The target was an acyl-CoA thioesterase from Serratia.

Target sequence: MYTKQYDVINEHLDFQGVVDGLYFPFYMEWCRHSYLKEVVGIDIELEFRKGFIYTMTNMSISYKKSLYANDRLTVSCDLSRKEGKFKFIFHERIFVMDKICAEAYVTAVCLKEGRPIIPDPINKLLEVRCQSR

Starting minibinder sequence: SQYDRARAVVRRLAAEHGDGPLVVDVLLRPADPSRPGPGQFTSGRTALRANFPSAREALRLVSSVERVAPKRGLRAELAVRPARPSER

Folding the sequences together gives this model.
């Protein structure tokens, strides 16, 4: 399981010391971008300069427990499956002290000249994961 | 405001159906379409479907979007409904 740890950023807290729920997707995004670079071999900023645009079209997120000031977050990210010809789905979770706080399925696409494609590293990784299961 | 209306829907659903799971659908896009948004919200529209075990947590998300979306250069549209069985 690929994971990254983050400390709660004070600027993300509301007046009660609870992390604003709209920031959960950003913590997940940080982990997802790190996963793409370290596991999949995709640096999306470099890919953008080459004309490949990685974008999130949908996120389904379940909020299970609040995040608080001083929490140490463990965020996980896996490439879960392909959907149709061009969509790829990430599965992400946020934990604090091994307790699940949030879970999400993130739908992404890669666009080249406005047309959806499936990047070879994504497709190859999904083939390996299907064989290993 | 749309946020006041969304919170009213959350409270109504909790009063009518008990404090069961709720979905808040949030459609996010750059507030200025000629400029990129933050992170993977840089272009186009992103549908965020947020599931909550209770009305209290759903109210917090609505208020979070109200506070945070403009700070991040995002425009939001919200709809609130009961969770479907498949979403629990």
């Amino acid at each position: 399981m690929y994971t990254k740890q983050y400390d709660v950023i004070n600027e993300h807290l509301d007046f009660q010391g609870v992390v604003d729920g709209l920031y959960f997707p950003f913590y997940m995004e940080w982990c997802r971008h790190s996963y793409l670079k370290e596991v999949v071999g995709i640096d999306i900023e470099l890919e953008f300069r080459k004309g490949f645009i990685y974008t999130m079209t949908n996120m389904s997120i379940s909020y299970k427990k609040s995040l608080y000031a001083n929490d140490r977050l463990t965020v996980s990210c896996d490439l879960s499956r392909k959907e149709g010809k061009f969509k790829f789905i990430f599965h992400e979770r946020i934990f604090v002290m091994d307790k699940i706080c949030a879970e999400a399925y993130v739908t992404a696409v890669c666009l080249k000249e406005g047309r959806p494609i499936i990047p070879d590293p994504i497709n190859k990784l999904l083939e390996v994961r299907c064989q290993s299961r | 405001s749309q946020y006041d209306r969304a919170r009213a829907v959350v409270r109504r659903l909790a009063a009518e159906h008990g404090d069961g799971p709720l979905v808040v659908d949030v459609l996010l896009r750059p507030a200025d379409p000629s400029r990129p948004g933050p992170g993977q919200f840089t272009s186009g529209r992103t549908a965020l479907r947020a599931n909550f075990p209770s009305a209290r947590e759903a109210l917090r998300l609505v208020s979070s979007v109200e506070r945070v979306a403009p700070k991040r250069g995002l425009r939001a549209e919200l709809a609130v409904r009961p969770a479907r069985p498949s979403e629990r």

All structures and binding outcomes here were predicted by computation, and none was measured in an experiment.

The first mutant carried the swaps A50F, in the binder's second strand, and V68I, in its second helix. A50 had rested against target Y63, and V68 against target D20, L22 and Y23. Predicted affinity was lower, so the starting design remained the current lead. I68 kept the same partners and F50 added target P25 and I61, but binder L48 lost target I61 and binder L61 lost target Y63. The ring may have crowded its neighbours, though its effect was not isolated.

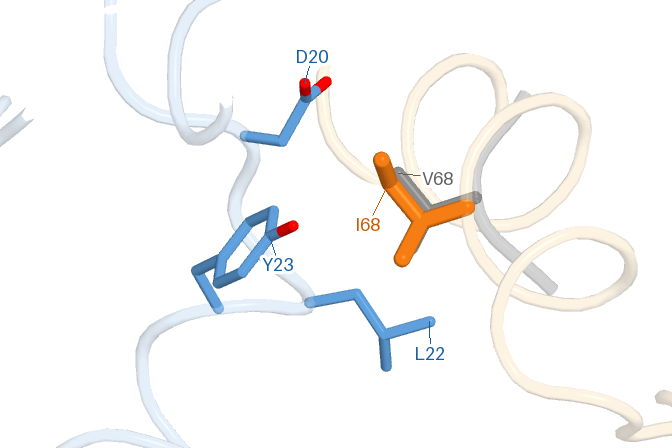
V68I beside target D20, L22 and Y23, with the old side chain gray, the new one orange and target residues blue. Throughout, dashed lines are the polar contacts of just the one model drawn; the text follows the consensus of the predictions, so the two can differ.

Next came A47G and L48V in the strand, with R67I in the helix. A47 had made backbone hydrogen bonds to target T57 and M59, L48 had lain against M59 and I61, and R67 had formed a salt bridge with target D20. This mutant underperformed badly in silico and could not be placed reliably on the target. A floppier strand, a shorter hydrophobic side chain and the missing charge could each have contributed.

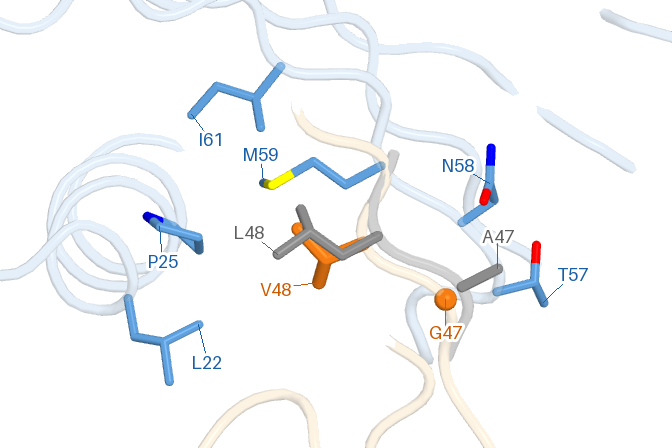
A47G and L48V with target L22, P25, T57, N58, M59 and I61.

Q40Y was paired with A50E. From a binder loop, Q40 had hydrogen-bonded to target E29 and R32 and touched H33 and M56, while A50 had met target Y63. Predicted affinity fell far below the current lead's. No dependable binding arrangement emerged, so a cramped tyrosine or a partly buried glutamate could only be guessed at.

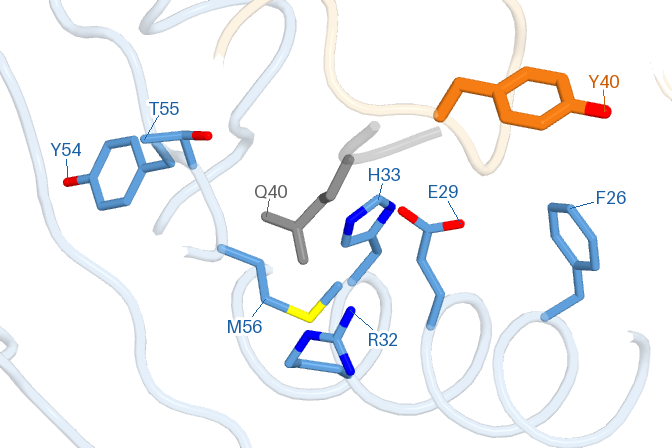
Q40Y among target residues including E29, R32, H33 and M56.

Another mutant combined F41E, A50V and V68L. Loop residue F41 had nestled against target F26 and M56, A50 against target Y63, and V68 against target D20, L22 and Y23. In silico it underperformed by a wide margin. Its position on the target was uncertain. Putting a charge against a hydrophobic patch was a plausible cause, but the other swaps could have mattered too.

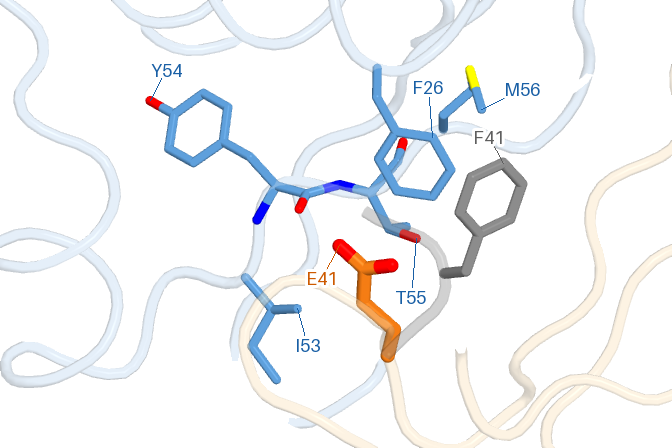
F41E, laid onto the earlier design's pose, near target F26, I53, Y54, T55 and M56.

Q40L was then tried alone, replacing the glutamine that contacted target E29, R32, H33 and M56. It outperformed the starting design in silico and became the current lead. Leucine gave up R32 and H33, kept M56 and the backbone hydrogen bond to E29, and reached target F26. Nearby, binder P38 traded F26 for target I44, E45 and F48, while binder F41 lost M56. The gain probably reflected a nonpolar side chain suiting F26 and M56, the resettling of the loop, or both.

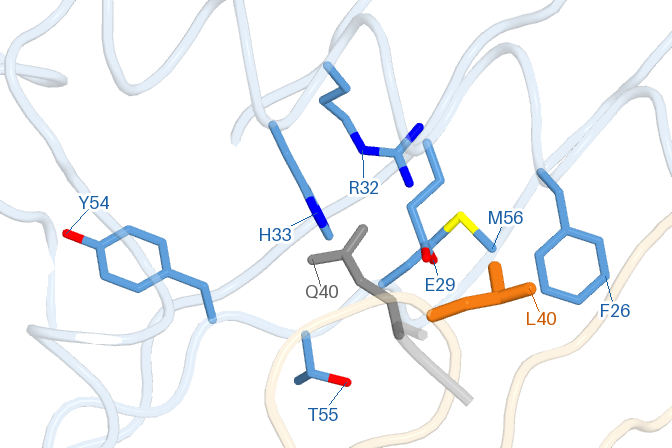
Q40L with target residues including F26, E29, R32 and M56.

On that background came G39V in the loop and V65L in the helix. G39 had only grazed the target around E29, H33 and I44, and V65 had leaned on target L22. Predicted affinity was much lower. L65 still met L22, but binder P38 lost target I44, E45 and F48. Glycine allows backbone shapes that valine resists, so the loop may have been distorted, although V65L could not be excluded.

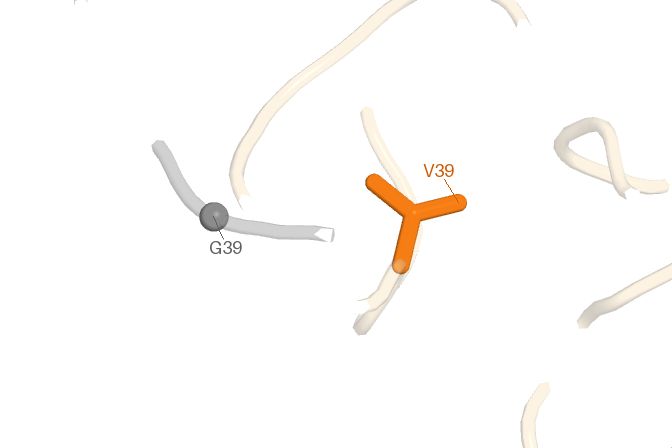
G39V, with the old binder laid onto the new pose.

The swaps A69P, in the helix, and L74Y, in the third strand, changed residues that had lightly brushed target L22 and F26, respectively. The mutant heavily underperformed the current lead in silico. P69 pressed on L22, Y74 found no lasting partner, and binder T46 lost its hydrogen bond to the backbone of target M56. Proline cannot donate a helical hydrogen bond and may have disturbed the binder's fold.

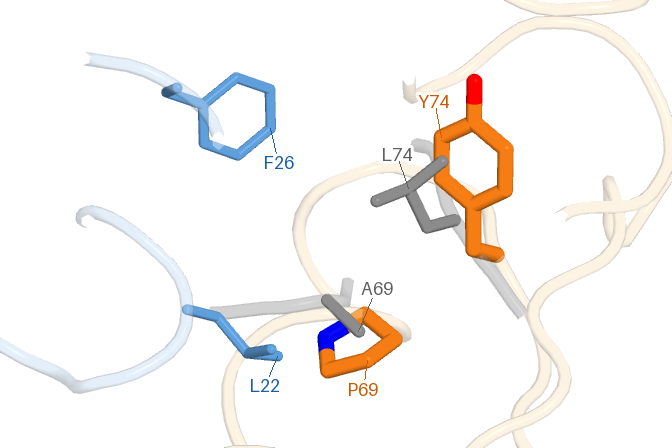
A69P and L74Y beside target L22 and F26.

T46Y and R72M were tested together. Strand residue T46 had both touched target M56 and hydrogen-bonded to its backbone, and helix residue R72 had lain against target F26. The result was lower predicted affinity. M72 added target L22 and Y23, but Y46 kept M56 without the hydrogen bond, and binder P38 left target I44, E45 and F48. Those losses seemingly outweighed the added hydrophobic contact.

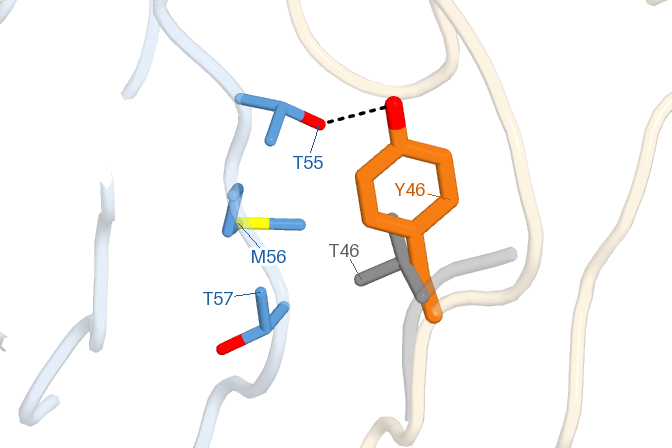
T46Y next to target T55, M56 and T57.

R60T altered a helix residue that had made only glancing contact with target V18 and S66. This mutant underperformed in silico. T60 had no persistent target partner and binder P38 lost target F48, while binder N51 gained contacts with target I61 and S62. These mixed changes did not clearly explain the result.

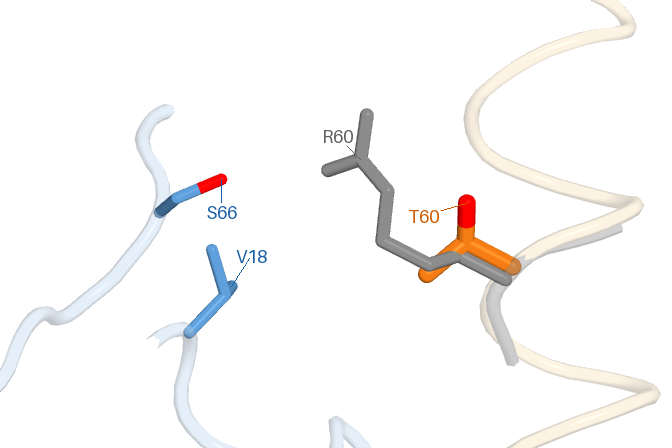
R60T near target V18 and S66.

The next pair was R49S and S64R. In the strand, R49 had paired its backbone with target M59 and I61. In the helix, S64 had hydrogen-bonded to target D20 and the backbone of G21 and L22. Predicted affinity dropped steeply, and no trustworthy model of the complex resulted. Arginine was probably too large for the snug polar site that serine occupied, though R49S might have shared the blame.

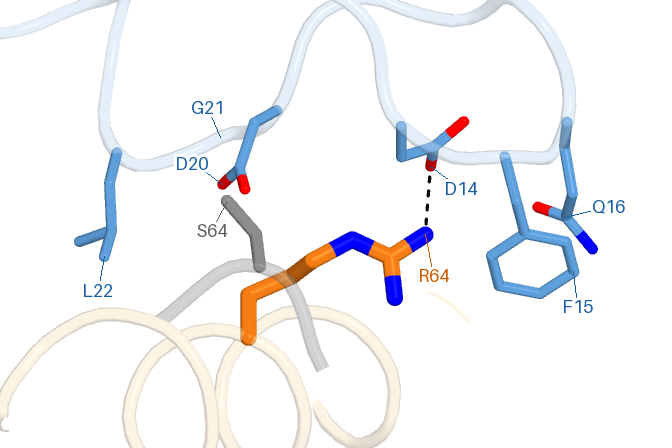
S64R with target D14, F15, Q16, D20, G21 and L22.

T42D came with T46P. Loop residue T42 had skimmed target I53, Y54 and T55, and T46 had hydrogen-bonded to target M56. In silico, the mutant underperformed severely. D42 held no stable contact, P46 merely brushed target T57 and N58, and binder P38 and F41 both lost packing. Proline lacks threonine's hydroxyl and fits strands poorly, so it may have loosened both the strand and the adjoining loop.

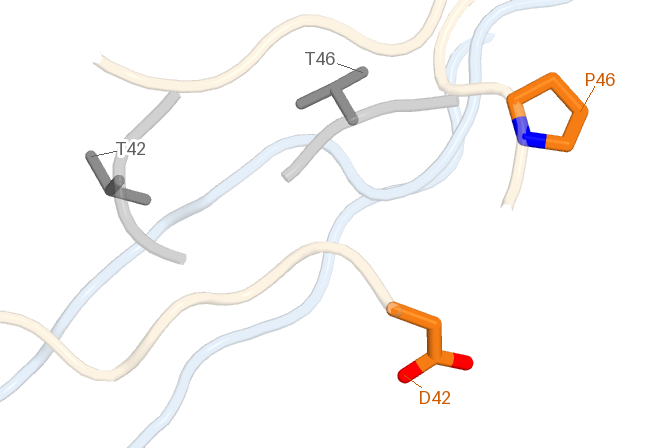
T46P and T42D, with the old binder laid onto the new pose.

A further mutant combined the reversal L40Q with A47H and F52L in the strand. L40 had contacted target F26, E29 and M56, A47 had paired with target T57 and M59, and F52 had rested on target Y63. Predicted affinity was higher, and all three swaps passed into the current lead. Q40 regained its hydrogen bond to target R32, H47 preserved the backbone pairing, and L52 stayed on Y63. Binder F41, N51 and L61 picked up target M56, S62 and Y63, respectively. Since leucine had earlier beaten glutamine at position 40, the strand swaps may have supplied the gain or changed what the loop preferred, but neither was tested alone.

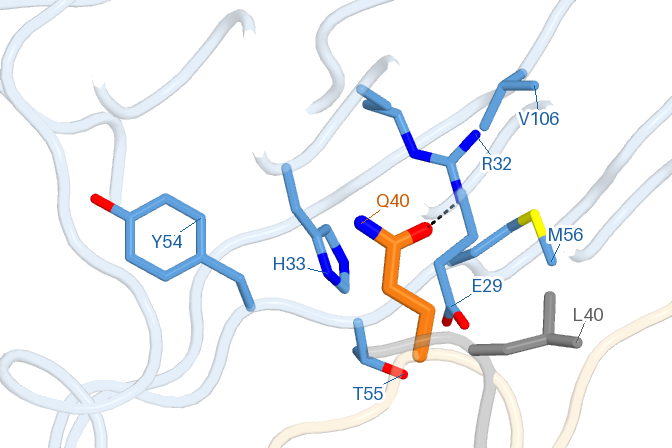
L40Q among target residues including E29, R32, H33 and M56.

E57S replaced a helix glutamate that had scarcely reached target S66. Predicted affinity was essentially unchanged, and the swap was not kept. S57 made no consistent target contact, suggesting that this position lay too far toward the rim to matter much.

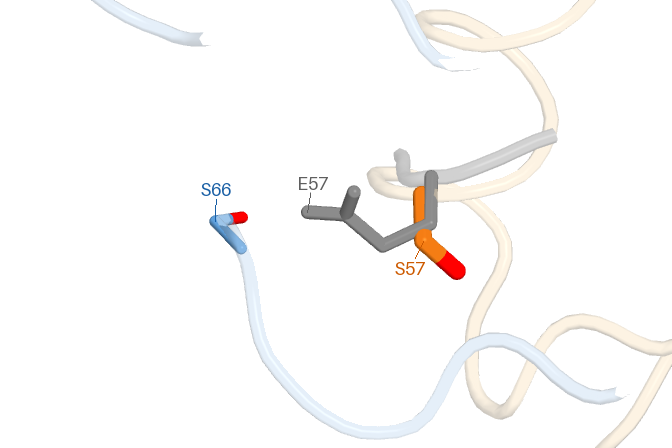
E57S beside target S66.

R45W changed the binder loop just before the strand, where arginine had grazed target M56 and T57. The mutant ran about level with the current lead in silico and was set aside. Tryptophan only brushed T57, apparently finding nowhere to bury its ring.

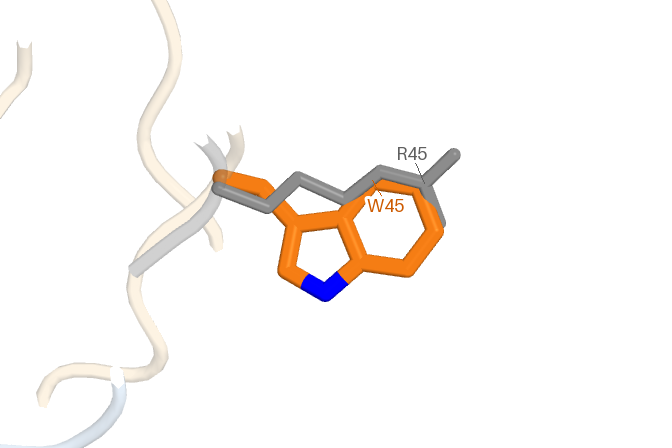
R45W on the binder, seen close up.

Then came F41Y with R49M. F41 had sat against target F26 and M56, while R49 had paired with target M59 and I61 and touched S60. There was little change in predicted affinity, so the current lead stood. Y41 kept its partners and added target E29, and M49 reproduced arginine's contacts. The swaps were probably tolerated because the aromatic ring and the backbone pairing both survived.

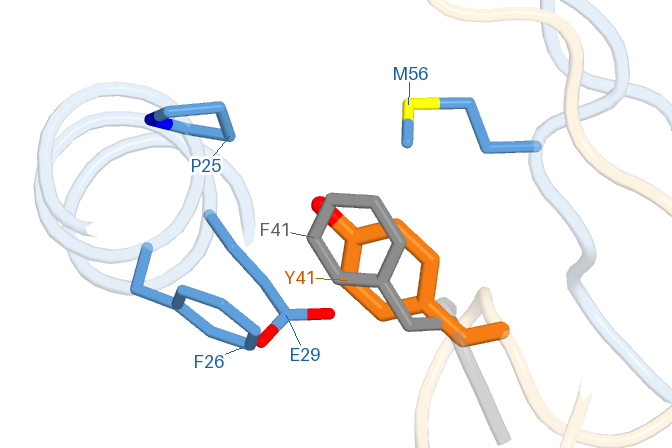
F41Y with target P25, F26, E29 and M56.

F41V, L48Y and A69L spanned the loop, strand and helix. F41 had contacted target F26 and M56, L48 had covered target P25, M59 and I61, and A69 had just reached target L22. This combination greatly underperformed in silico. Y48 added L22 and a hydrogen bond to target Y63, and L69 settled against L22. However, V41 lost both of the ring's partners, binder Q40 lost its hydrogen bonds to target E29 and R32, and binder V68 lost target Y23. Extra bulk near L22 apparently could not make up for a loosened loop, and may have helped dislodge it.

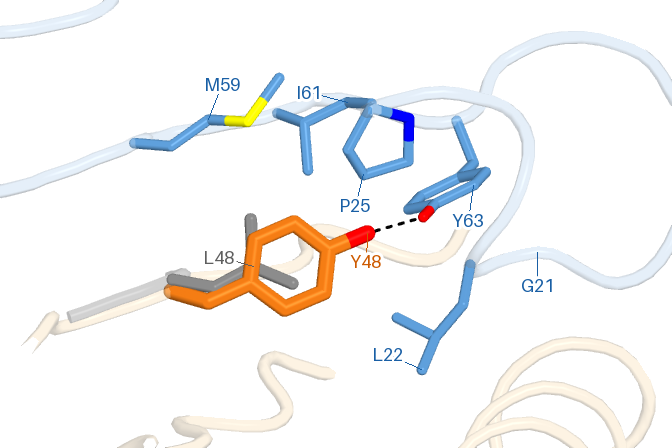
L48Y among target G21, L22, P25, M59, I61 and Y63.

R45E and R72E reversed two binder charges. R45 had lightly touched target M56 and T57, and R72 had leaned on target F26. The mutant outperformed the current lead in silico and replaced it. Binder E45 remained peripheral, whereas E72 kept F26 and both packed against and hydrogen-bonded to target Y23. Neighbouring binder K71 gained hydrogen bonds to Y23 and the backbone of target E11. A carboxylate is a good acceptor for a tyrosine hydroxyl, making this network a plausible explanation, although the two swaps were never separated.

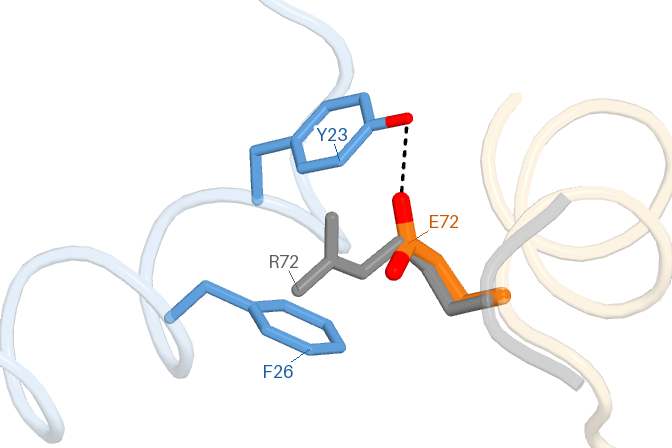
R72E beside target Y23 and F26.

That mutant was the best overall, with a confidently modelled interface and far higher predicted affinity than the start. It carried R45E, A47H, F52L and R72E, with position 40 back at glutamine.

Final sequence: SQYDRARAVVRRLAAEHGDGPLVVDVLLRPADPSRPGPGQFTSGETHLRANLPSAREALRLVSSVERVAPKEGLRAELAVRPARPSER

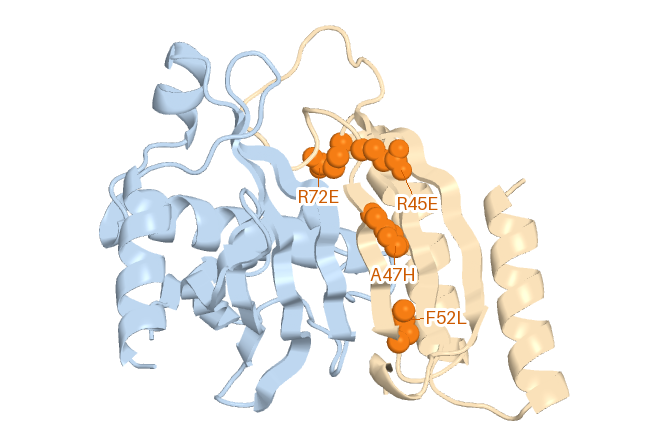
The whole final complex, with the target pale blue, the binder pale orange and side chains that differ from the start as orange spheres.

The predictions favored a binder that held this target with a strand, a helix and a loop. Binder strand positions 47, 49 and 51 paired through their backbones with the target's edge from T57 to Y63, and positions 47 and 49 accepted histidine and methionine, respectively. Around them, the favored designs kept threonine at 46 to bond with target M56, leucine at 48 against target M59 and I61, and a small alanine at 50 and a hydrophobic residue at 52 against target Y63.

On the binder helix, the predictions favored small, polar S64 at target G21 and L22, positive R67 opposite target D20, compact valines at 65 and 68 on L22, and the hydrogen-bonding pair K71 and E72 at target Y23. Binder R60, which reached target D14, Q16 and V18 in the final model, was preferred over threonine. In the loop, they favored P38 against target E45 and F48, glycine at 39, glutamine or leucine at 40 depending on context, and an aromatic ring at 41 on target F26 and M56.

The changes to avoid, inferred mostly from mutants with several swaps, were proline in the binding strand or helix, bulky side chains at binder positions 48, 50 or 64, and loss of the hydroxyl at 46 or the ring at 41. Added contact often came with lower predicted affinity when existing anchors were lost along the way.